Target: AB hydrolase-1 domain-containing protein

Target sequence: MFLLEGRFMTTAIHGKPTILLVHGAWHGAWCWDKFVPALTAQGWHTLTVDLPSASMGSNETAGMYDDARIIRARLGEIDGPVTILAHSYGGVPVTEAAASAPNVSRILYLAGFQLDEGASLVSESGGQLPSGDTGTLPVPDNPAKVLFSDIIAEEADRAVQRLVPQSIRSFSEPLTAAAWKKVSSRYIVCEHDEMLPPAYQESMGQRAGRLYRLPSGHSPFLSMVTALAELITADADS

Starting minibinder sequence: MSEVIKKEYEGLDDEELLEKLGERAEFAVKMARIMMGAPDEEDKEQFRESLIEELIEIRGLSREEAEELIDEHEARKKARE

Folding the sequences together gives this model.
Amino acid sequence: MFLLEGRFMTTAIHGKPTILLVHGAWHGAWCWDKFVPALTAQGWHTLTVDLPSASMGSNETAGMYDDARIIRARLGEIDGPVTILAHSYGGVPVTEAAASAPNVSRILYLAGFQLDEGASLVSESGGQLPSGDTGTLPVPDNPAKVLFSDIIAEEADRAVQRLVPQSIRSFSEPLTAAAWKKVSSRYIVCEHDEMLPPAYQESMGQRAGRLYRLPSGHSPFLSMVTALAELITADADS
Amino acid sequence: MSEVIKKEYEGLDDEELLEKLGERAEFAVKMARIMMGAPDEEDKEQFRESLIEELIEIRGLSREEAEELIDEHEARKKARE
């Protein structure tokens, strides 16, 4: 390792490190619009994906395995090692997809579901969530409070307007493989999360090789953009 | 409860198991409130019944033993507050 304008010059000589951003339920690749520039400024080649489980008007039958297939196809287009940042629900199809993707070097679970084989969101909820092969779940009640609690009202309202119904099948299909058993993983706990309780995040995060904490709500890619980008970059250097 | 879930819990002592089940149940209750509008009181009864059933299945306890274990855990947790 040699220093030439720090990490960026080393990256430019050998290419930029690649990060794939995977959104959670009710969202889309749009949720990263504010975050992508911050990662790019840190030297990342930043890519996103839209999961079929959250597309309008066509997601009534698309499930977690369809999400995983799209993630795998995206990974197959990328040369070199990939870090994946998986937010919330997005942790489930990432865990499935990355188990058979040889170029994934690290999975970062951001307030994410880091579940084991046989588990689904439905089973994790003790059956409280609806299950099935078709249909959609509406956006949660009071979505600004539960998803965007630490974001100013104008920005939170704009994000809420972009949320879409989520496929019921995507919460029902169980994991067939748990990538974190083979691939290095990290868990980033959102300490003020109003959607996914921080204590539950801490418990799941014991499965990761290292656990980080941010004093944020559910969506630090909107509320704590710089801190999250710096955390991810520092983790890659360690 | 599937064989995969039973295996995950095999290495845990009773306190560790109850903490893990309780944290998952906290998520389940929160999710039901957010998504389905469930009242807190009905969820507390379902939460406790679910814990009892899981302890019976995981540990082979009688219902009375599972209830005692939950009550002891809650009492210790409350004493720490």
């Amino acid at each position: 390792m040699f220093l030439l304008e720090g990490r960026f010059m080393t990256t430019a000589i050998h290419g930029k490190p690649t990060i794939l951003l995977v959104h959670g339920a009710w969202h889309g690749a749009w949720c990263w619009d504010k975050f992508v520039p911050a990662l790019t400024a840190q030297g990342w080649h930043t890519l996103t994906v839209d999961l079929p489980s959250a597309s309008m008007g066509s997601n009534e039958t698309a499930g977690m395995y369809d999400d995983a297939r799209i993630i795998r196809a995206r990974l197959g287009e990328i040369d070199g090692p990939v870090t994946i940042l998986a937010h919330s629900y997005g942790g489930v199809p990432v865990t499935e997809a990355a188990a058979s993707a040889p170029n994934v070097s690290r999975i970062l679970y951001l307030a994410g579901f880091q579940l084991d084989e046989g588990a689904s969101l439905v089973s994790e909820s003790g059956g409280q969530l609806p299950s099935g092969d078709t249909g959609t779940l509406p956006v949660p009640d009071n979505p600004a409070k539960v998803l965007f609690s630490d974001i100013i009202a104008e920005e939170a309202d704009r994000a809420v307007q972009r949320l879409v119904p989520q496929s019921i099948r995507s919460f029902s299909e169980p994991l067939t493989a748990a990538a974190w058993k083979k691939v290095s993983s990290r868990y980033i706990v959102c300490e003020h999360d109003e959607m996914l309780p921080p204590a539950y995040q801490e418990s799941m995060g014991q499965r990761a090789g290292r656990l980080y904490r941010l004093p944020s709500g559910h969506s630090p890619f909107l509320s704590m953009v710089t801190a999250l980008a710096e955390l991810i970059t520092a983790d890659a250097d360690s | 409860m599937s064989e995969v879930i039973k295996k995950e819990y095999e290495g845990l002592d009773d306190e560790e198991l109850l903490e893990k089940l309780g944290e998952r149940a906290e998520f389940a209750v929160k999710m039901a409130r957010i998504m389905m509008g469930a009242p807190d009181e009905e969820d507390k009864e379902q939460f406790r019944e679910s814990l009892i059933e899981e302890l019976i299945e995981i540990r082979g306890l009688s219902r009375e033993e599972a209830e005692e274990l939950i009550d002891e855990h809650e009492a210790r947790k409350k004493a720490r507050e």

The structures described here were computed, and every statement about binding is a prediction drawn from them rather than a measurement.

## Candidate 1: D14E and M31F

Together, D14E and M31F left predicted binding about the same, and the starting design remained the template. Both lay in binder helix 2, where position 14 had no stable target contact in either form. Phenylalanine at 31 kept methionine's packing against target L129 and M195 and also reached F171, without evident benefit.

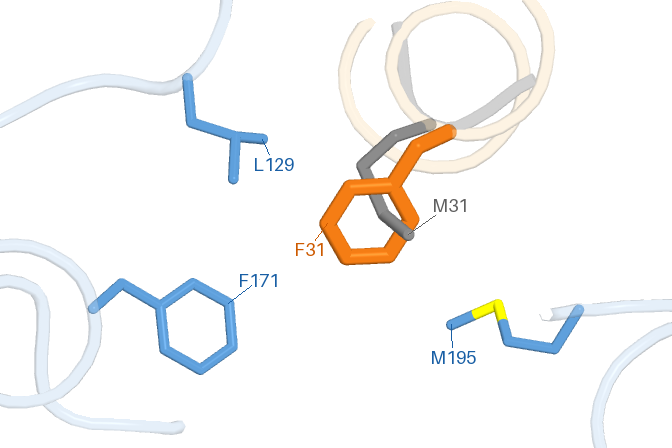
Binder change M31F beside target L129, F171 and M195, with the old side chain gray, the new one orange and target residues blue. Dashes in these pictures mark polar contacts in a single prediction; the text goes by what most predictions agree on, which may be fewer bonds.

## Candidate 2: S50F

S50F produced a large predicted gain and became the template. Serine in binder helix 3 had made no lasting contact, whereas phenylalanine lay against target G126. Glycine leaves its backbone accessible, which probably suited a flat ring. Elsewhere, binder R24 gained a hydrogen bond to the backbone of target E124, and binder I5 met target G118.

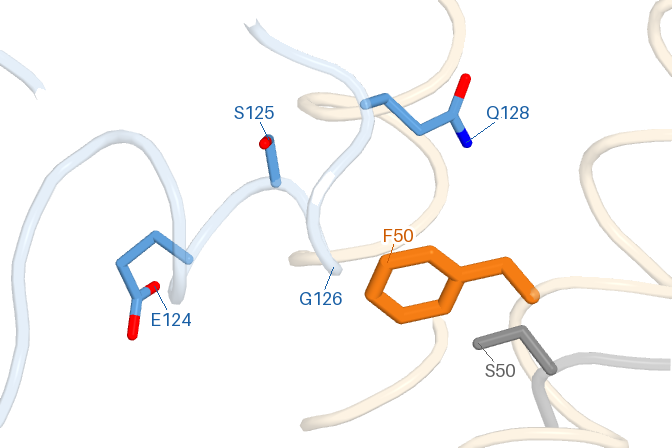
Binder change S50F with target E124, S125, G126 and Q128.

## Candidate 3: K20E

With K20E, the design was less likely to bind, by the model, and was set aside. Lysine in helix 2 had only grazed target S203 and Q206, and glutamate grazed S203. These marginal contacts explained little, although added negative charge may have been unwelcome near a site bearing several acidic residues.

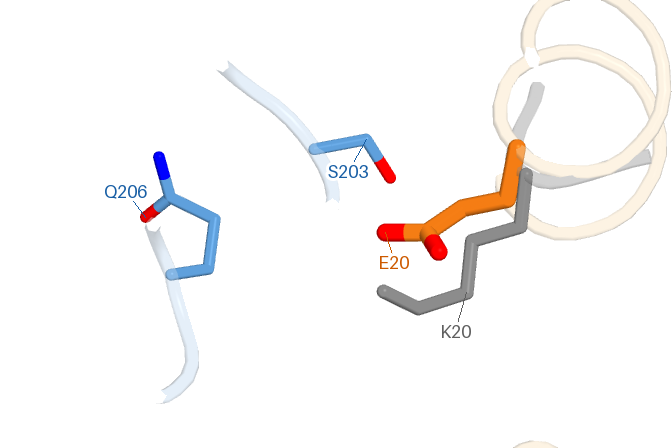
Binder change K20E near target S203 and Q206.

## Candidate 4: K20R and F50Y

The pair K20R and F50Y was expected to hurt greatly and was not kept. Arginine at 20 only brushed target S203. Tyrosine at 50 stayed on target G126 and hydrogen-bonded to the E124 backbone, while binder R24 lost its bond to that backbone. The new hydroxyl may have competed with R24, but neither change was tested alone.

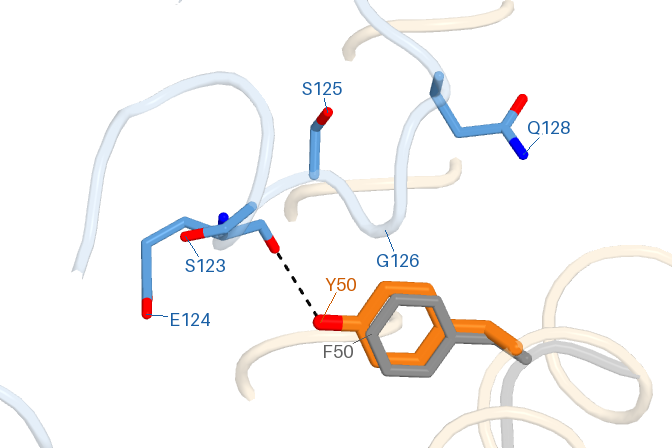
Binder change F50Y with target S123, E124, S125, G126 and Q128.

## Candidate 5: E23I and Q46I

Combining E23I with Q46I gave a predicted gain, and both entered the template. In helix 2, isoleucine at 23 kept packing against target Y200 and S203 but gave up glutamate's A199 contact and S203 hydrogen bond. In helix 3, isoleucine at 46 reached target Q128, where glutamine had made no steady contact. Nonpolar packing plausibly helped, although the credit could not be divided.

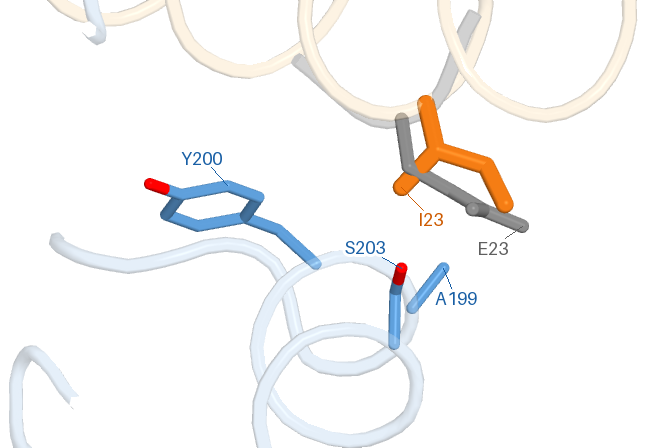
Binder change E23I beside target A199, Y200 and S203.

## Candidate 6: R24Y and F27W

R24Y and F27W, both in helix 2, made binding far less likely, by the model, so the template stood. Tyrosine at 24 kept target Y200 and bonded to S203, but lacked arginine's salt bridge to E124 and hydrogen bonds to the S123 and E124 backbone. Tryptophan at 27 added target L121 to the existing contacts. The binder shifted and its K30 lost the salt bridge to target E194, suggesting that the new rings did not fit the original pose.

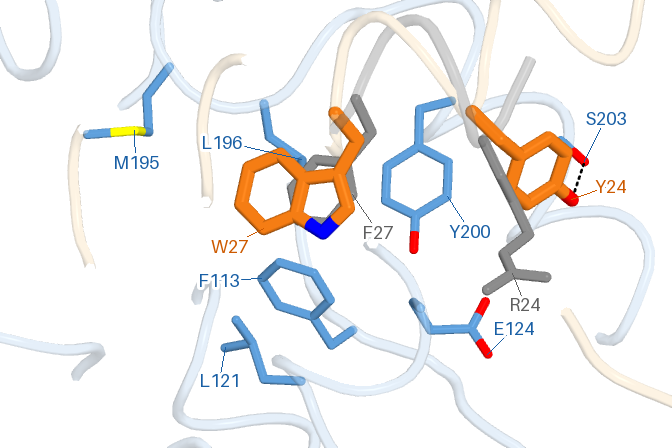
Binder changes R24Y and F27W among target F113, L121, E124, M195, L196, Y200 and S203.

## Candidate 7: M31Y

M31Y was a predicted loss and was dropped. Tyrosine retained target L129 and M195, added L196 and hydrogen-bonded to the M195 backbone. Because phenylalanine had been tolerated here on an earlier template, the cost may have come from fitting a polar hydroxyl into a largely nonpolar patch.

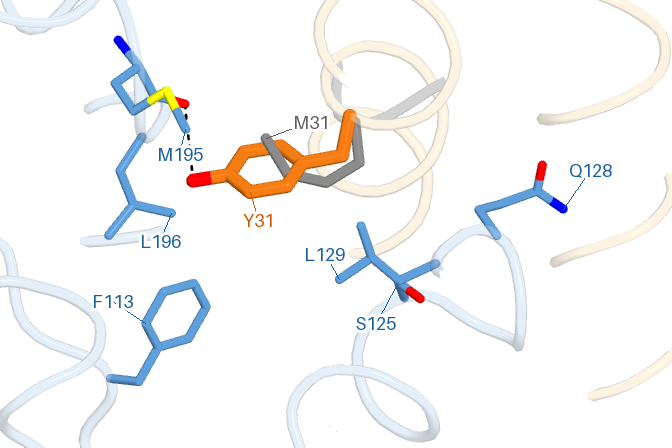
Binder change M31Y with target F113, S125, Q128, L129, M195 and L196.

## Candidate 8: F27W and A32Y

Pairing F27W with A32Y brought a large predicted loss, and neither was retained. Tryptophan kept phenylalanine's partners and added target P197, while tyrosine at 32 touched target Q128 as alanine had. Binder I23 lost target S203, and binder K30 lost target P197. Both candidates containing F27W fared poorly, hinting at crowding, but that change was never isolated.

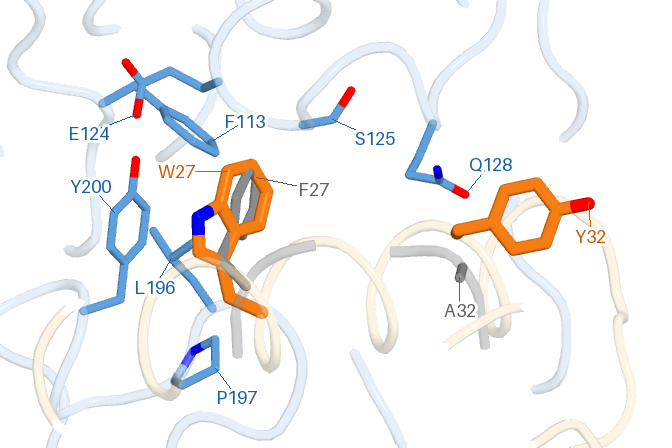
Binder changes F27W and A32Y among target F113, E124, S125, Q128, L196, P197 and Y200.

## Candidate 9: R24Q and M31L

R24Q with M31L was expected to hurt, leaving the template as it was. Glutamine at 24 kept target Y200 and the E124 backbone bond but, being neutral, could not form the salt bridge. Leucine at 31 kept target L129 and exchanged M195 for S125. Either the missing charge or leucine's shorter reach could have been responsible.

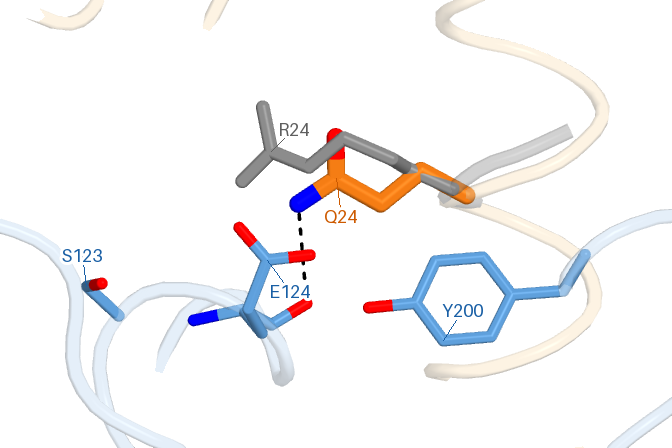
Binder change R24Q beside target S123, E124 and Y200.

## Candidate 10: F50R

After F50R, the design was about as likely to bind, by the model, and the template kept phenylalanine. Arginine lost the packing against target S125 but stayed on G126 and hydrogen-bonded to the S123 and E124 backbone, replacing bonds made by binder R24. Its flat guanidinium group may have stood in for the ring.

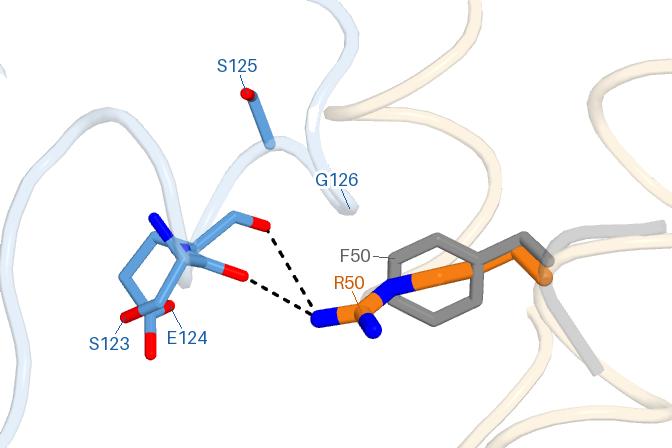
Binder change F50R with target S123, E124, S125 and G126.

## Candidate 11: I34V

I34V was predicted to be neutral and was not adopted. The smaller side chain in helix 2 kept target V146 and M195 but lost P140, while its backbone hydrogen-bonded to that of target D141. Isoleucine's extra carbon thus appeared dispensable.

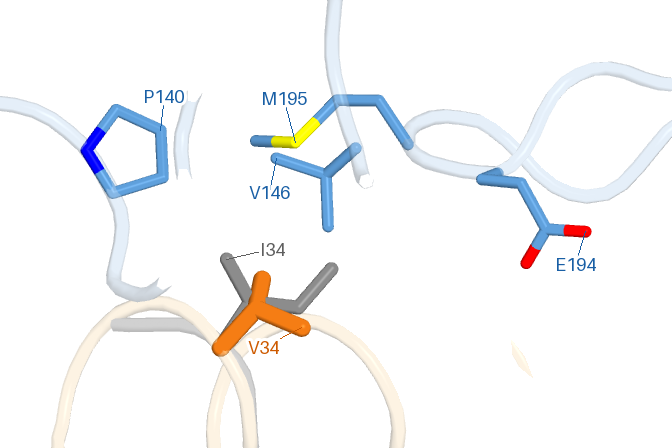
Binder change I34V near target P140, V146, E194 and M195.

## Candidate 12: A28R

A28R lowered the modelled likelihood of binding and was discarded. Alanine in helix 2 had rested against target S125, and arginine added hydrogen bonds to the S125 and G126 backbone. However, binder R24 lost its bond to target S123 and its packing against E124, and binder I23 lost target S203. The long side chain probably disturbed its neighbors.

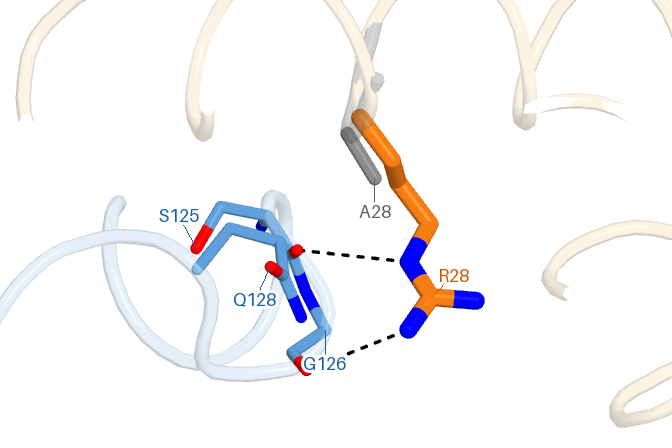
Binder change A28R beside target S125, G126 and Q128.

## Candidate 13: F50K

For F50K, the predicted loss was large, and the template was unchanged. Lysine touched target G126 but no longer S125, and binder R24 lost its packing and backbone bond with target E124. Unlike arginine, lysine supplied neither a flat group nor replacement hydrogen bonds, which may explain why the same charge fared so differently.

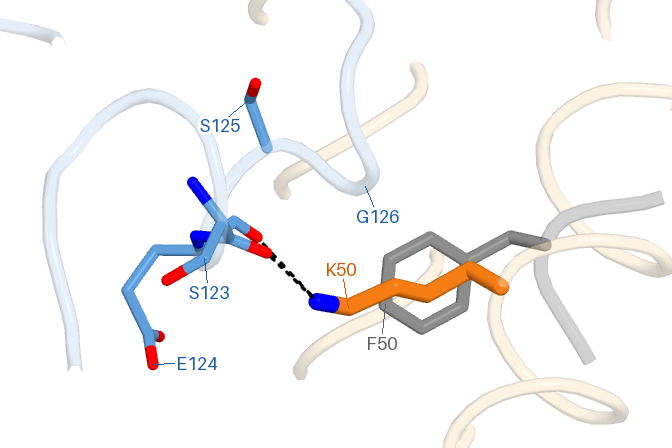
Binder change F50K with target S123, E124, S125 and G126.

## Candidate 14: M35W

M35W was expected to hurt and was not carried forward. Tryptophan in helix 2 kept methionine's contacts with target W26, L129, L137 and P140 and added P130 and V139. Meanwhile, binder I34 lost target V146 and binder K30 lost target P197. Flexible methionine may have fitted these nonpolar loops with less disruption than a rigid indole.

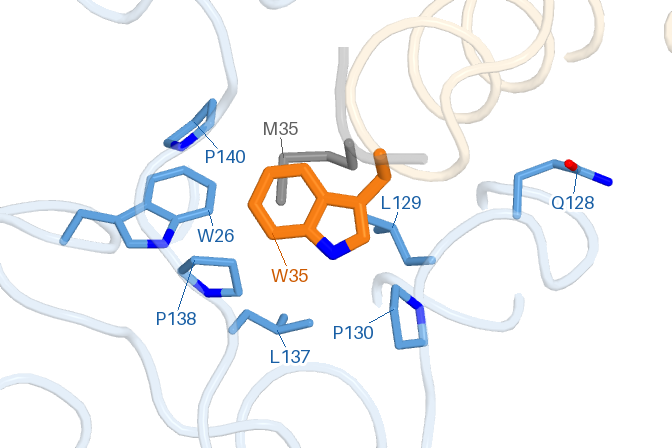
Binder change M35W among target W26, Q128, L129, P130, L137, P138 and P140.

## Candidate 15: I34Y

I34Y made no clear difference to predicted binding, so isoleucine stayed. Tyrosine kept target V146 and traded P140 and M195 for a hydrogen bond to K145 and a backbone bond with D141. Together with the valine result, this suggested a position tolerant of different sizes.

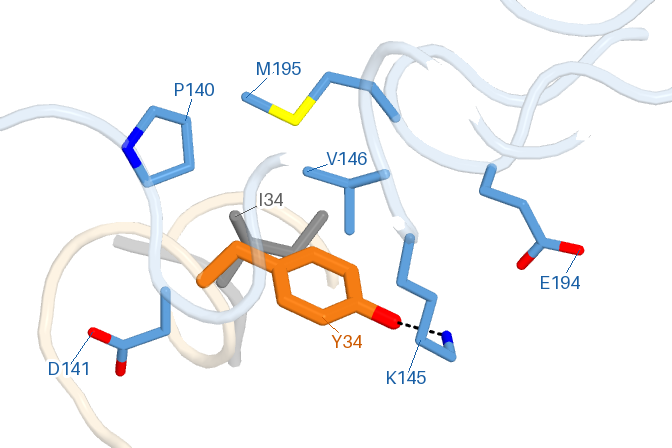
Binder change I34Y with target P140, D141, K145, V146, E194 and M195.

## Candidate 16: F50I

F50I resulted in a predicted loss and was rejected. Where phenylalanine had lain against target S125 and G126, isoleucine only skimmed S125 and Q128. Hydrophobicity alone seemed insufficient, probably because a short, branched side chain could not cover this stretch of backbone.

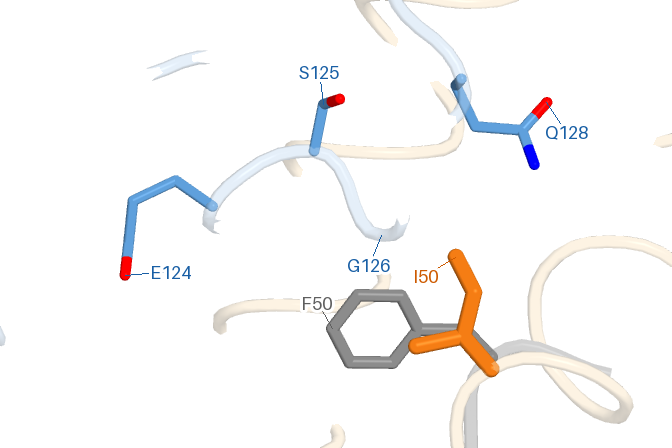
Binder change F50I near target E124, S125, G126 and Q128.

## Candidate 17: I46A and E81R

A design carrying I46A and E81R was less likely to bind, by the model, and did not replace the template. Alanine at 46 scarcely reached target Q128, and binder M35 lost target P140. Position 81, at the binder's C terminus, had no stable target contact before or after. Reduced packing at 46 was therefore the likelier cause, though it was not isolated.

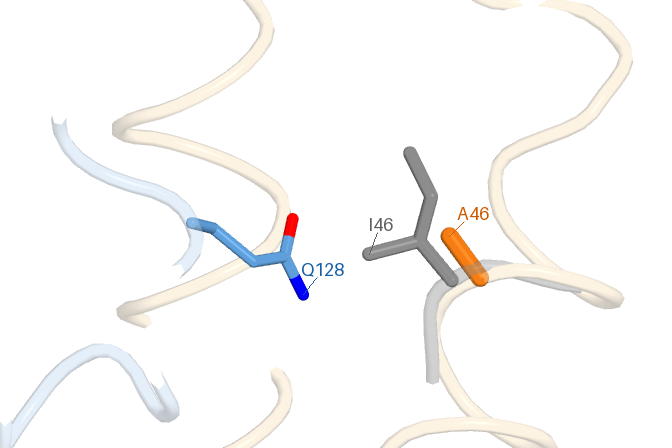
Binder change I46A beside target Q128.

## Candidate 18: E72Y

E72Y was expected neither to help nor to hurt, and was left out. Neither glutamate nor tyrosine at this helix 4 position made a persistent target contact, consistent with a site away from the interface.

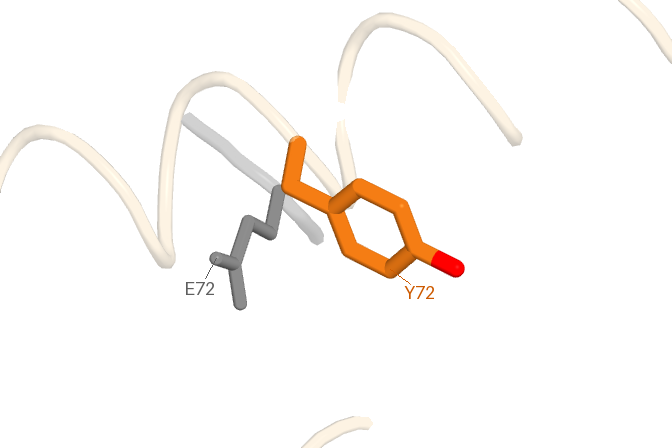
Binder change E72Y, with no target residue close enough to be drawn.

## Final design

The best design was candidate 5, which carried E23I, Q46I and S50F. By the model, it was far more likely to bind than the starting design, and its interface was predicted with confidence.

Final sequence: MSEVIKKEYEGLDDEELLEKLGIRAEFAVKMARIMMGAPDEEDKEIFREFLIEELIEIRGLSREEAEELIDEHEARKKARE

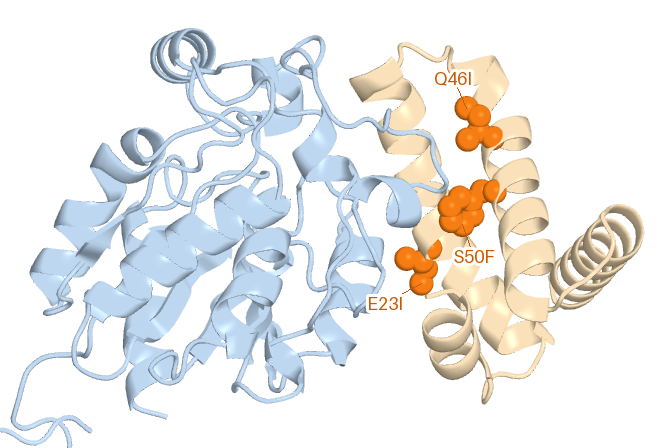
The whole final complex, with the target pale blue, the binder pale orange and side chains that differ from the start as orange spheres.

## What the predictions favored

Binder helix 2 carried most of the modelled interface through nonpolar side chains: I23 against target Y200, F27 against target F113, L196 and Y200, M31 against target L129 and M195, and M35 against target W26, L137 and P140. Positive charges flanked this patch, with binder R24 paired to target E124 and binder K30 to target E194. On helix 3, the predictions favored isoleucine at 46, reaching target Q128, and most clearly phenylalanine at 50, covering target S125 and G126. Only arginine matched it among the residues tried. Binder position 34 accepted isoleucine, valine or tyrosine.

The predictions disfavored glutamate at binder position 20, arginine in place of the small A28, tyrosine at 31, tryptophan at 35, and serine, lysine or isoleucine at 50. Replacing R24, enlarging F27 and placing tyrosine at 50 were also disfavored, though only in combination with other changes. Overall, they favored extending the interface from helix 3 over adding bulk to the already packed face of helix 2.